An antibody Fv against an S4 domain protein

How does an antibody hold a surface where acidic side chains sit among small hydrophobic patches and exposed backbone? Covering the patches displaces water from their polar neighbours, which then need new partners. That is the problem posed by our target, an RNA-binding S4 domain-containing protein from Alphaproteobacteria.

Here is the target: MTDTPTLRLDVWLWRTRFFKTRALSGTYIRKRGVRLTRNGQTRRVNKPGTAICVGDVVTLARGAHIRTVEVLDLGTRRGPAEEAAAMYTTLETDT

And here is the starting Fv: VH: EVQLLESGGGLVQPGGSLRLSCAASGFKVSKARMSWVRQAPGKGLEWVSSIKEDRDYKYYADSVKGRFTISRDNSKNTLYLQMNSLRAEDTAVYYCARLFVFDLAGLRPIQVWGQGTTVTVSS VL: QAVLTQPASLSASPGASASLTCTLRSGISVGSKLVYWYQQKPGSPPQYLLRYYSDSSKQQGSGVPSRFSGSKDASANAGILLISGLQSEDEADYYCMIAHGINIVFGGGTKLTVL

Here is the predicted structure of the unmutated complex.
Amino acid sequence: MTDTPTLRLDVWLWRTRFFKTRALSGTYIRKRGVRLTRNGQTRRVNKPGTAICVGDVVTLARGAHIRTVEVLDLGTRRGPAEEAAAMYTTLETDT
Amino acid sequence: EVQLLESGGGLVQPGGSLRLSCAASGFKVSKARMSWVRQAPGKGLEWVSSIKEDRDYKYYADSVKGRFTISRDNSKNTLYLQMNSLRAEDTAVYYCARLFVFDLAGLRPIQVWGQGTTVTVSS
Amino acid sequence: QAVLTQPASLSASPGASASLTCTLRSGISVGSKLVYWYQQKPGSPPQYLLRYYSDSSKQQGSGVPSRFSGSKDASANAGILLISGLQSEDEADYYCMIAHGINIVFGGGTKLTVL
Repeated sequence: MTDTPTLRLDVWLWRTRFFKTRALSGTYIRKRGVRLTRNGQTRRVNKPGTAICVGDVVTLARGAHIRTVEVLDLGTRRGPAEEAAAMYTTLETDT
Repeated sequence: EVQLLESGGGLVQPGGSLRLSCAASGFKVSKARMSWVRQAPGKGLEWVSSIKEDRDYKYYADSVKGRFTISRDNSKNTLYLQMNSLRAEDTAVYYCARLFVFDLAGLRPIQVWGQGTTVTVSS
Repeated sequence: QAVLTQPASLSASPGASASLTCTLRSGISVGSKLVYWYQQKPGSPPQYLLRYYSDSSKQQGSGVPSRFSGSKDASANAGILLISGLQSEDEADYYCMIAHGINIVFGGGTKLTVL
């Protein structure tokens, strides 16, 4: 059986510096929800502890802007900005 | 059609400089994580540098750090690699590539490599 | 020492299967990595084949036949590219790749001969 590592969504959004604190990340997830796409299937999640894995696509709103990113790495810490930015790639949205 | 076309390769002496260009069509380089990958004659692929879709984050292999600079010009939709202090071991075909591509529809993942441009560093 | 190790060559008969391995060095778990695969024919740039993290997180490149598939062997700490129903046009060099920290790392490549 393959071992597929996962990480809590609130932790990942904090490690990647989308949110300054894990508390802000969790509050956003609970109040606004996040779209999670896996295997071409999209669902809205509102639990901060939702497990995500590498290859997931996460969509969230930051103000008037929609951010769609693919998870490239779950990370081990909230490190410097360059390290955080390397953990995901921004997907071009349809226009 | 998504395409990448490298140029600027040539023969240069050790210690010299060269600037490679990669013209992109079919997508905007400002919206993609772009990379340079090289291949020495008869050898495997070696990553050289990447630039994240925002211009503030540039990444380099240890072998080129401090000597090479990746950049892009969004108005020309072109990626660059400035190579300084060139050494014989930098001799390679240099590919421009879009390595991290995911289409939300899952129907057409767009991975793109250019045809490469040859850099020869020889006295 | 190398982050990714691939055998230099592999031979297999037409119609058979080839299993190409990409072993990660000690200290890096294959389970935590998206493993990308590329095919390169002489005189051509590499072409993306597929990527594999798990059966629930994988992607086939556009136009890549379903006889190419990815998997992992956790006990060997290796990514696997399986090519079934080998055809003569599958003769090529094959590279694995991972993102590791801020770096992108390629394996040394495997030359697949179909004979």

All structures and outcomes here come from computational prediction, and none from an assay. Numbering is sequential along each chain. Antibody residues are marked VH or VL, and the others belong to the target. Each trial modifies the incumbent, the best design so far, and is judged against it.

We begin in CDR-H1 with VH Arg33 to Glu, and predicted affinity is essentially unchanged. The arginine only grazes the target around Ala85 and Tyr88, and the glutamate grazes Thr89. Such loose contact may explain why reversing the charge is tolerated. The start remains the incumbent.

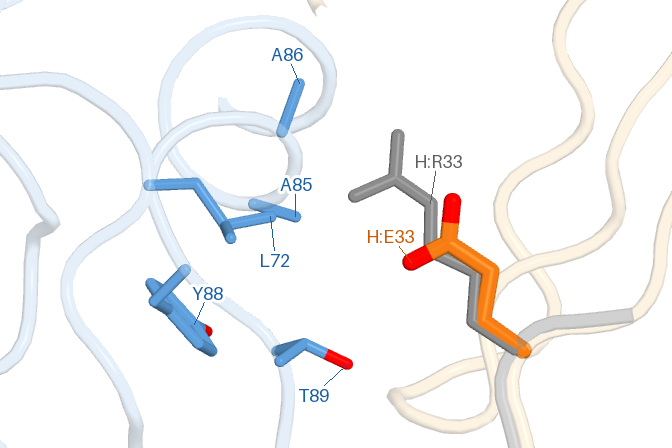
VH Arg33 to Glu, with the old side chain gray, the new one orange, and target residues including Ala85, Tyr88 and Thr89 blue. Throughout, dashed lines are the polar contacts of just the one model drawn; the text goes by what most predictions agree on, which may be fewer bonds.

Next, VH Phe102 to Glu with VL Ile102 to Asn gives a poorer predicted binder. The glutamate still lies against Leu91, but offers a charge where there was a nonpolar ring. The asparagine only brushes Glu83, where the isoleucine packed. Either could be responsible.

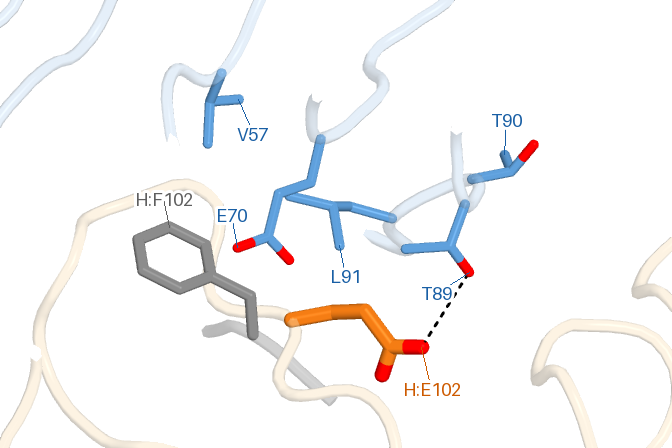
VH Phe102 to Glu, near target Glu70 and Leu91.

With VH Tyr57 to Arg and VH Leu104 to Asn, computed binding goes down. The arginine keeps the ring's helix contacts at Ala81 and Ala85 but loses Glu82, while the asparagine gives up the leucine's packing against Val57 and Leu91. Lost packing is a plausible cause.

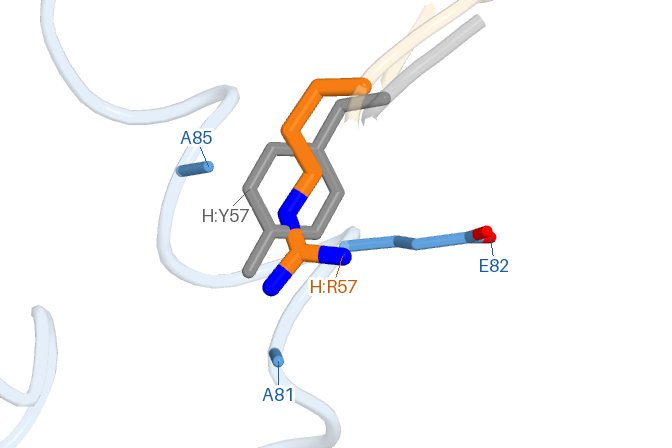
VH Tyr57 to Arg, beside target Ala81, Glu82 and Ala85.

Now take VH Lys52 to Phe with VL Leu34 to Asp. Predicted binding is far weaker. In the incumbent, the lysine hydrogen-bonds to the backbone of Ala85 and Tyr88, and the leucine rests on Val54. The variant cannot be placed reliably, so we can only infer a cost from removing a donor or putting charge beside valine.

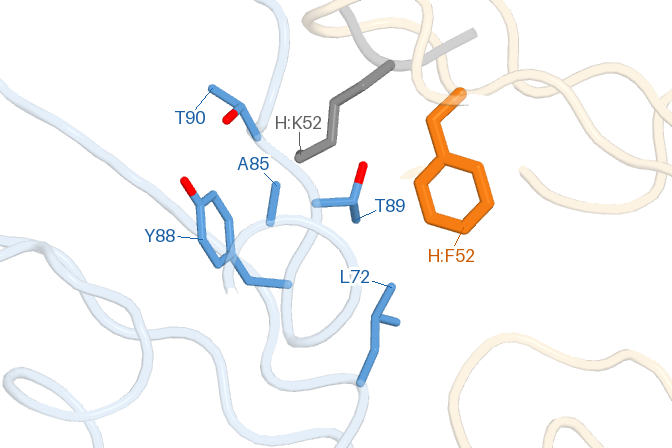
VH Lys52 to Phe, with target Ala85 and Tyr88.

Pairing VH Tyr57 to Trp with VL Tyr53 to Trp is expected to reduce affinity. The VH tryptophan keeps the same helix contacts. The VL tryptophan adds packing against Pro5 and Cys53 but loses the hydrogen bond to the Pro5 backbone. More aromatic surface is apparently not enough.

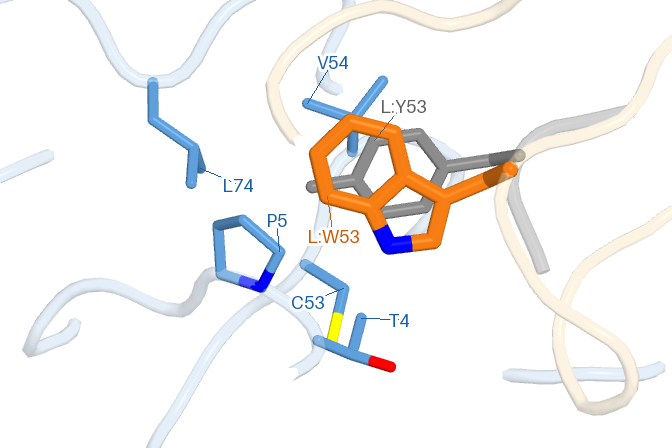
VL Tyr53 to Trp, among target Thr4, Pro5, Cys53 and Val54.

For VH Tyr59 to His with VL Arg51 to Gln, predicted affinity is lower. Histidine hydrogen-bonds to Glu82 but lacks the tyrosine's packing there and on Ala86. In the VL framework, the arginine's salt bridge to Glu70 becomes a hydrogen bond from neutral glutamine. We cannot separate these losses.

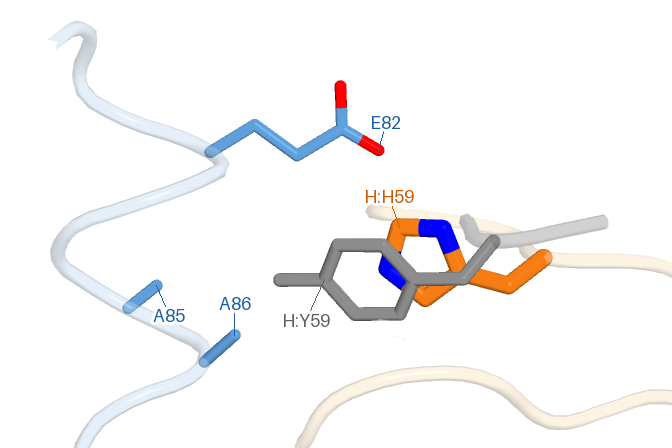
VH Tyr59 to His, beside target Glu82 and Ala86.

VH Leu104 to Ser, in CDR-H3, leaves computed binding about level, and the incumbent stays. The leucine's contacts with Val57 and Leu91 vanish, and serine finds no lasting partner, so that packing seems dispensable.

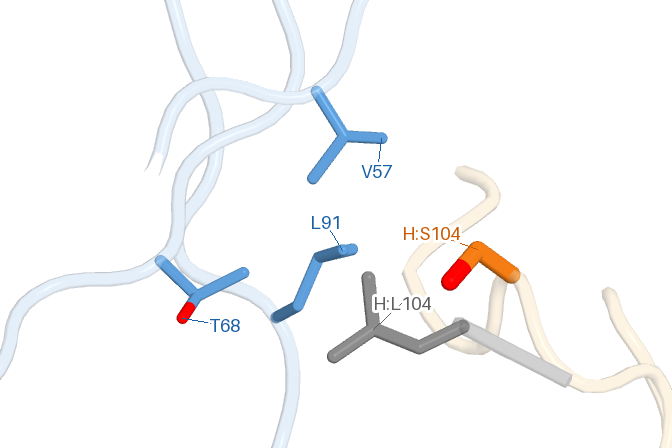
VH Leu104 to Ser, with target Val57, Thr68 and Leu91.

VL Leu34 to Met, in CDR-L1, makes a far better predicted binder, which becomes the incumbent. Both side chains rest on Val54. Elsewhere, the VL Gly101 backbone gains a hydrogen bond to Asp73, and VL Ile102 gains packing against Ala86. Perhaps the flexible, unbranched methionine lets VL settle differently, though its own contact does not explain so large an effect.

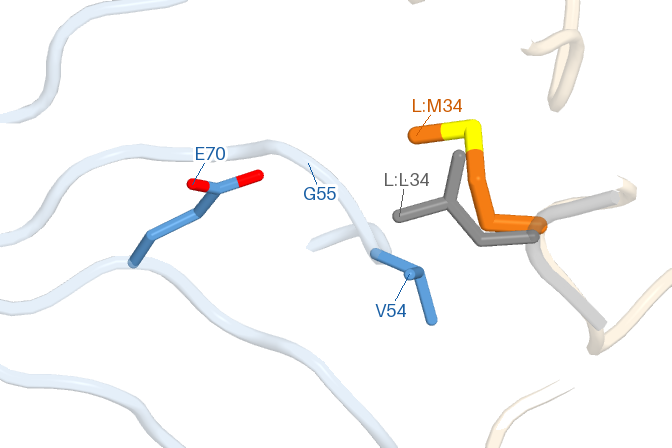
VL Leu34 to Met, near target Val54 and Gly55.

Combining VH Arg33 to Glu with VH Val101 to Gly is expected to enhance affinity, and both are carried forward. The arginine's hydrogen bonds to the Ala85 and Tyr88 backbone, present in this incumbent, are lost. The valine had no lasting contact, whereas glycine skims Glu70, Thr89 and Leu91, and VH Leu107 now reaches Gly40. Since the glutamate alone was neutral earlier, we might suspect that glycine frees CDR-H3, but the background has changed.

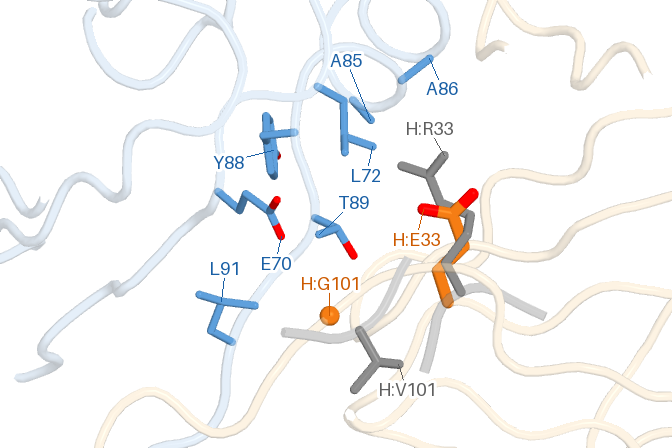
VH Arg33 to Glu and VH Val101 to Gly, with target Glu70, Tyr88, Thr89 and Leu91.

With VH Phe102 to Leu and VL Ala99 to Leu, computed binding goes up, giving a new incumbent. The VH side chain moves from Leu91 to Glu70, and the VL leucine reaches Leu72, where alanine made no lasting contact. The backbones of VH Gly101 and VH Ala105 gain hydrogen bonds to Glu70 and Gly40, respectively. Both added hydrophobic contact and a reseated loop may contribute.

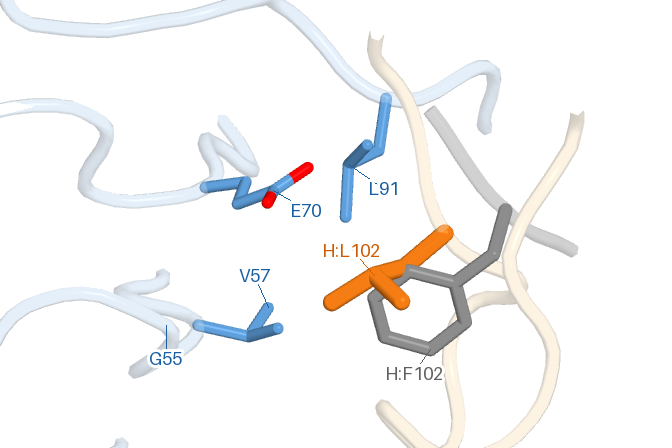
VH Phe102 to Leu, near target Glu70 and Leu91.

Shortening VH Leu107 to Val makes little difference to predicted affinity and is not kept. Valine retains Asn39 but loses Gly40, suggesting that full coverage of this target loop is optional.

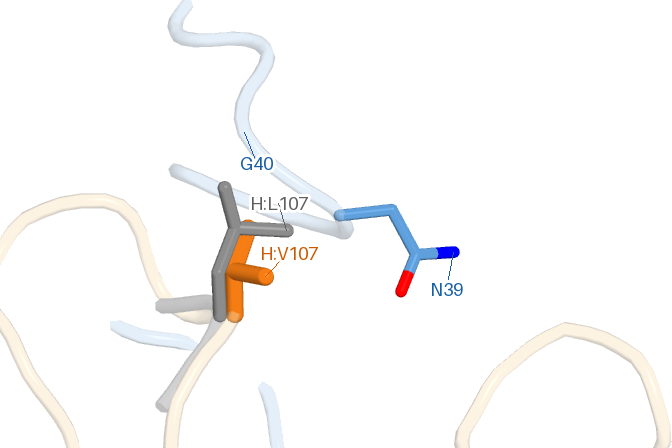
VH Leu107 to Val, beside target Asn39 and Gly40.

The next trial combines VH Gly101 to Val with VL Met34 to Leu, and predicted affinity is far lower. Leucine still meets Val54, but the CDR-H3 backbone bonds to Glu70 and Gly40 disappear, as does the bond from VL Tyr53 to Pro5. This fits the earlier preference for methionine and may also reflect a loop that needs glycine.

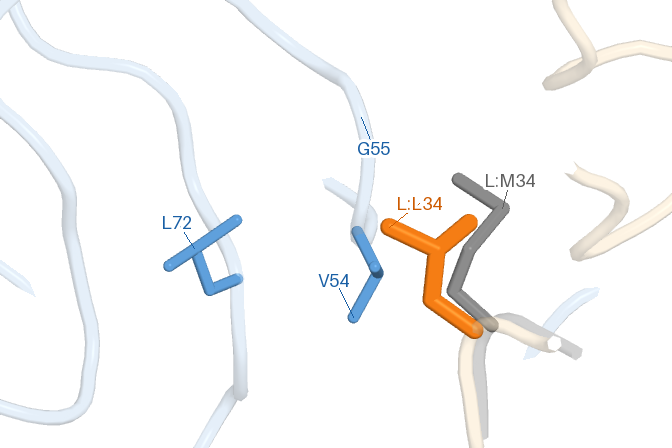
VL Met34 to Leu, near target Val54, Gly55 and Leu72.

After VH Leu102 to Gln, predicted binding holds steady, and leucine stays. Glutamine keeps the packing against Glu70, adds Val57, and hydrogen-bonds to Glu70 and the Gly55 backbone. Those gains may be offset by the cost of desolvating an amide and by the lost bond from VH Gly101 to Glu70.

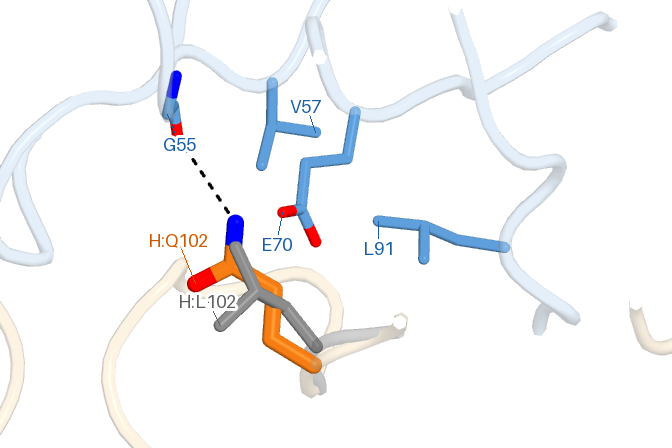
VH Leu102 to Gln, with target Gly55, Val57 and Glu70.

VL Met34 to Tyr with VL Tyr53 to Val yields a poorer predicted binder. The new tyrosine covers Gly55 as well as Val54. The valine, however, only brushes Val54, giving up the old ring's packing on Thr4 and Cys53 and its bond to Pro5. CDR-H3 also loses backbone bonds, so the cause may be shared.

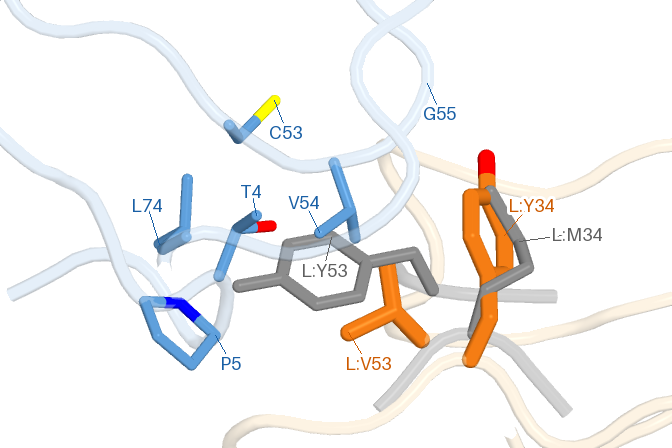
VL Tyr53 to Val and VL Met34 to Tyr, with target Thr4, Pro5, Val54 and Gly55.

For VH Lys28 to His with VH Glu53 to Thr, computed binding hardly moves, and neither is kept. Histidine loses only a glancing contact with Glu92. Threonine gives up the glutamate's hydrogen bonds to Thr90, but VH Glu33 gains one to Thr89, which may compensate.

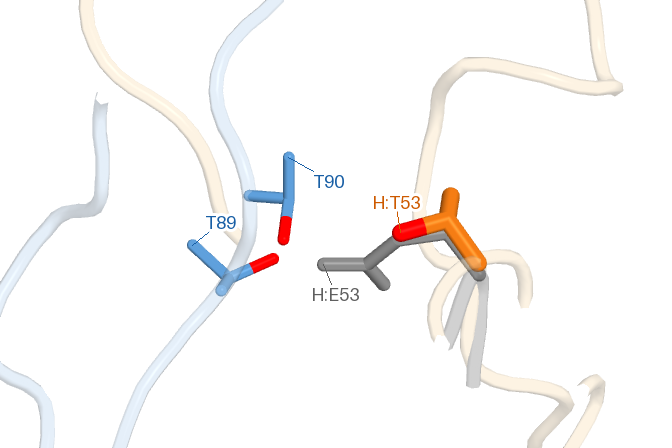
VH Glu53 to Thr, beside target Thr89 and Thr90.

VH Tyr59 to Trp gives similar predicted affinity, so the incumbent stands. The tyrosine's bonds to the Glu82 and Ala86 backbone go, while the indole lies against Ala85 and Ala86. A broad ring on these small helix residues may make up the difference.

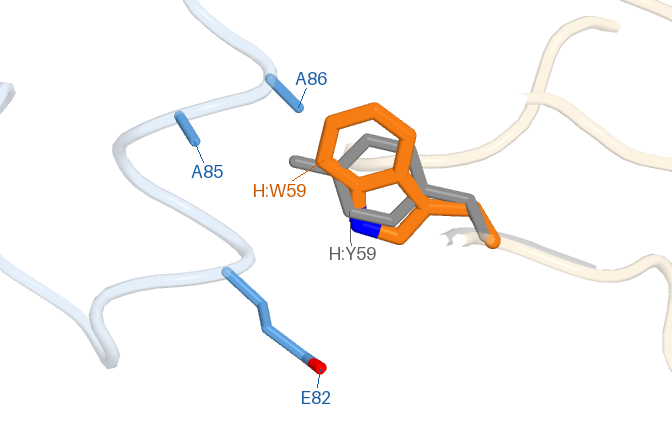
VH Tyr59 to Trp, beside target Glu82, Ala85 and Ala86.

With VH Lys52 to Tyr and VL Lys33 to Tyr, predicted binding is far weaker. The VH tyrosine packs against Ala85 and Ala86 but loses the lysine's bonds to the Ala85 and Tyr88 backbone, and the salt bridge from VH Asp54 to Arg67 also goes. The VL position loses only a faint contact with Asp73. Suspicion falls on the VH replacement, though it is not tested alone.

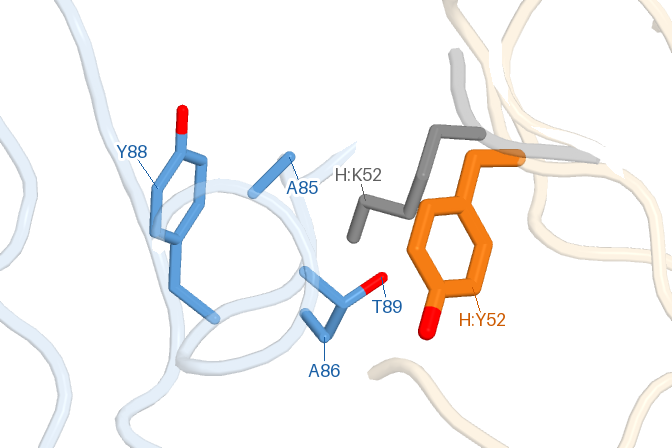
VH Lys52 to Tyr, with target Ala85, Ala86 and Tyr88.

The best design overall carries VH Glu33, VH Gly101, VH Leu102, VL Met34 and VL Leu99. It is a far better predicted binder than the start, with a confidently modelled interface.

Here is its sequence: VH: EVQLLESGGGLVQPGGSLRLSCAASGFKVSKAEMSWVRQAPGKGLEWVSSIKEDRDYKYYADSVKGRFTISRDNSKNTLYLQMNSLRAEDTAVYYCARLFGLDLAGLRPIQVWGQGTTVTVSS VL: QAVLTQPASLSASPGASASLTCTLRSGISVGSKMVYWYQQKPGSPPQYLLRYYSDSSKQQGSGVPSRFSGSKDASANAGILLISGLQSEDEADYYCMILHGINIVFGGGTKLTVL

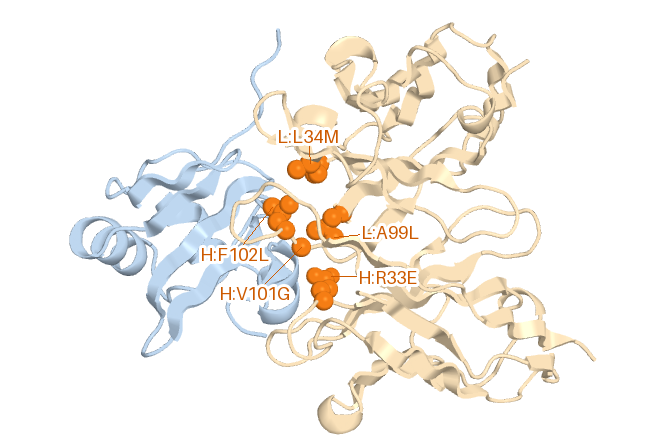
The final complex, with the target pale blue, the antibody pale orange and side chains that differ from the start as orange spheres.

So what does this target want? The predictions most clearly favor methionine at VL 34, against Val54. From paired replacements, they also favor glycine at VH 101, where the backbone approaches Glu70, and leucine at VL 99, against Leu72. At VH 102, leucine and glutamine serve about equally.

Around the target helix, they favor a lysine donor at VH 52, tyrosine at VH 57 and a large aromatic at VH 59. They also favor keeping VL Arg51 opposite Glu70, VL Tyr53 beside Pro5 and a hydrophobic side chain at VL 102. VH 33, 53, 104 and 107 appear more forgiving.

The replacements to avoid, with the caution that each comes paired with another, are aromatics at VH 52, acids at VL 34 or VH 102, and a larger or smaller side chain in place of VL Tyr53. Extra contacts alone do not ensure higher predicted affinity: this surface seems to prefer packing that leaves its backbone and acidic groups with polar partners.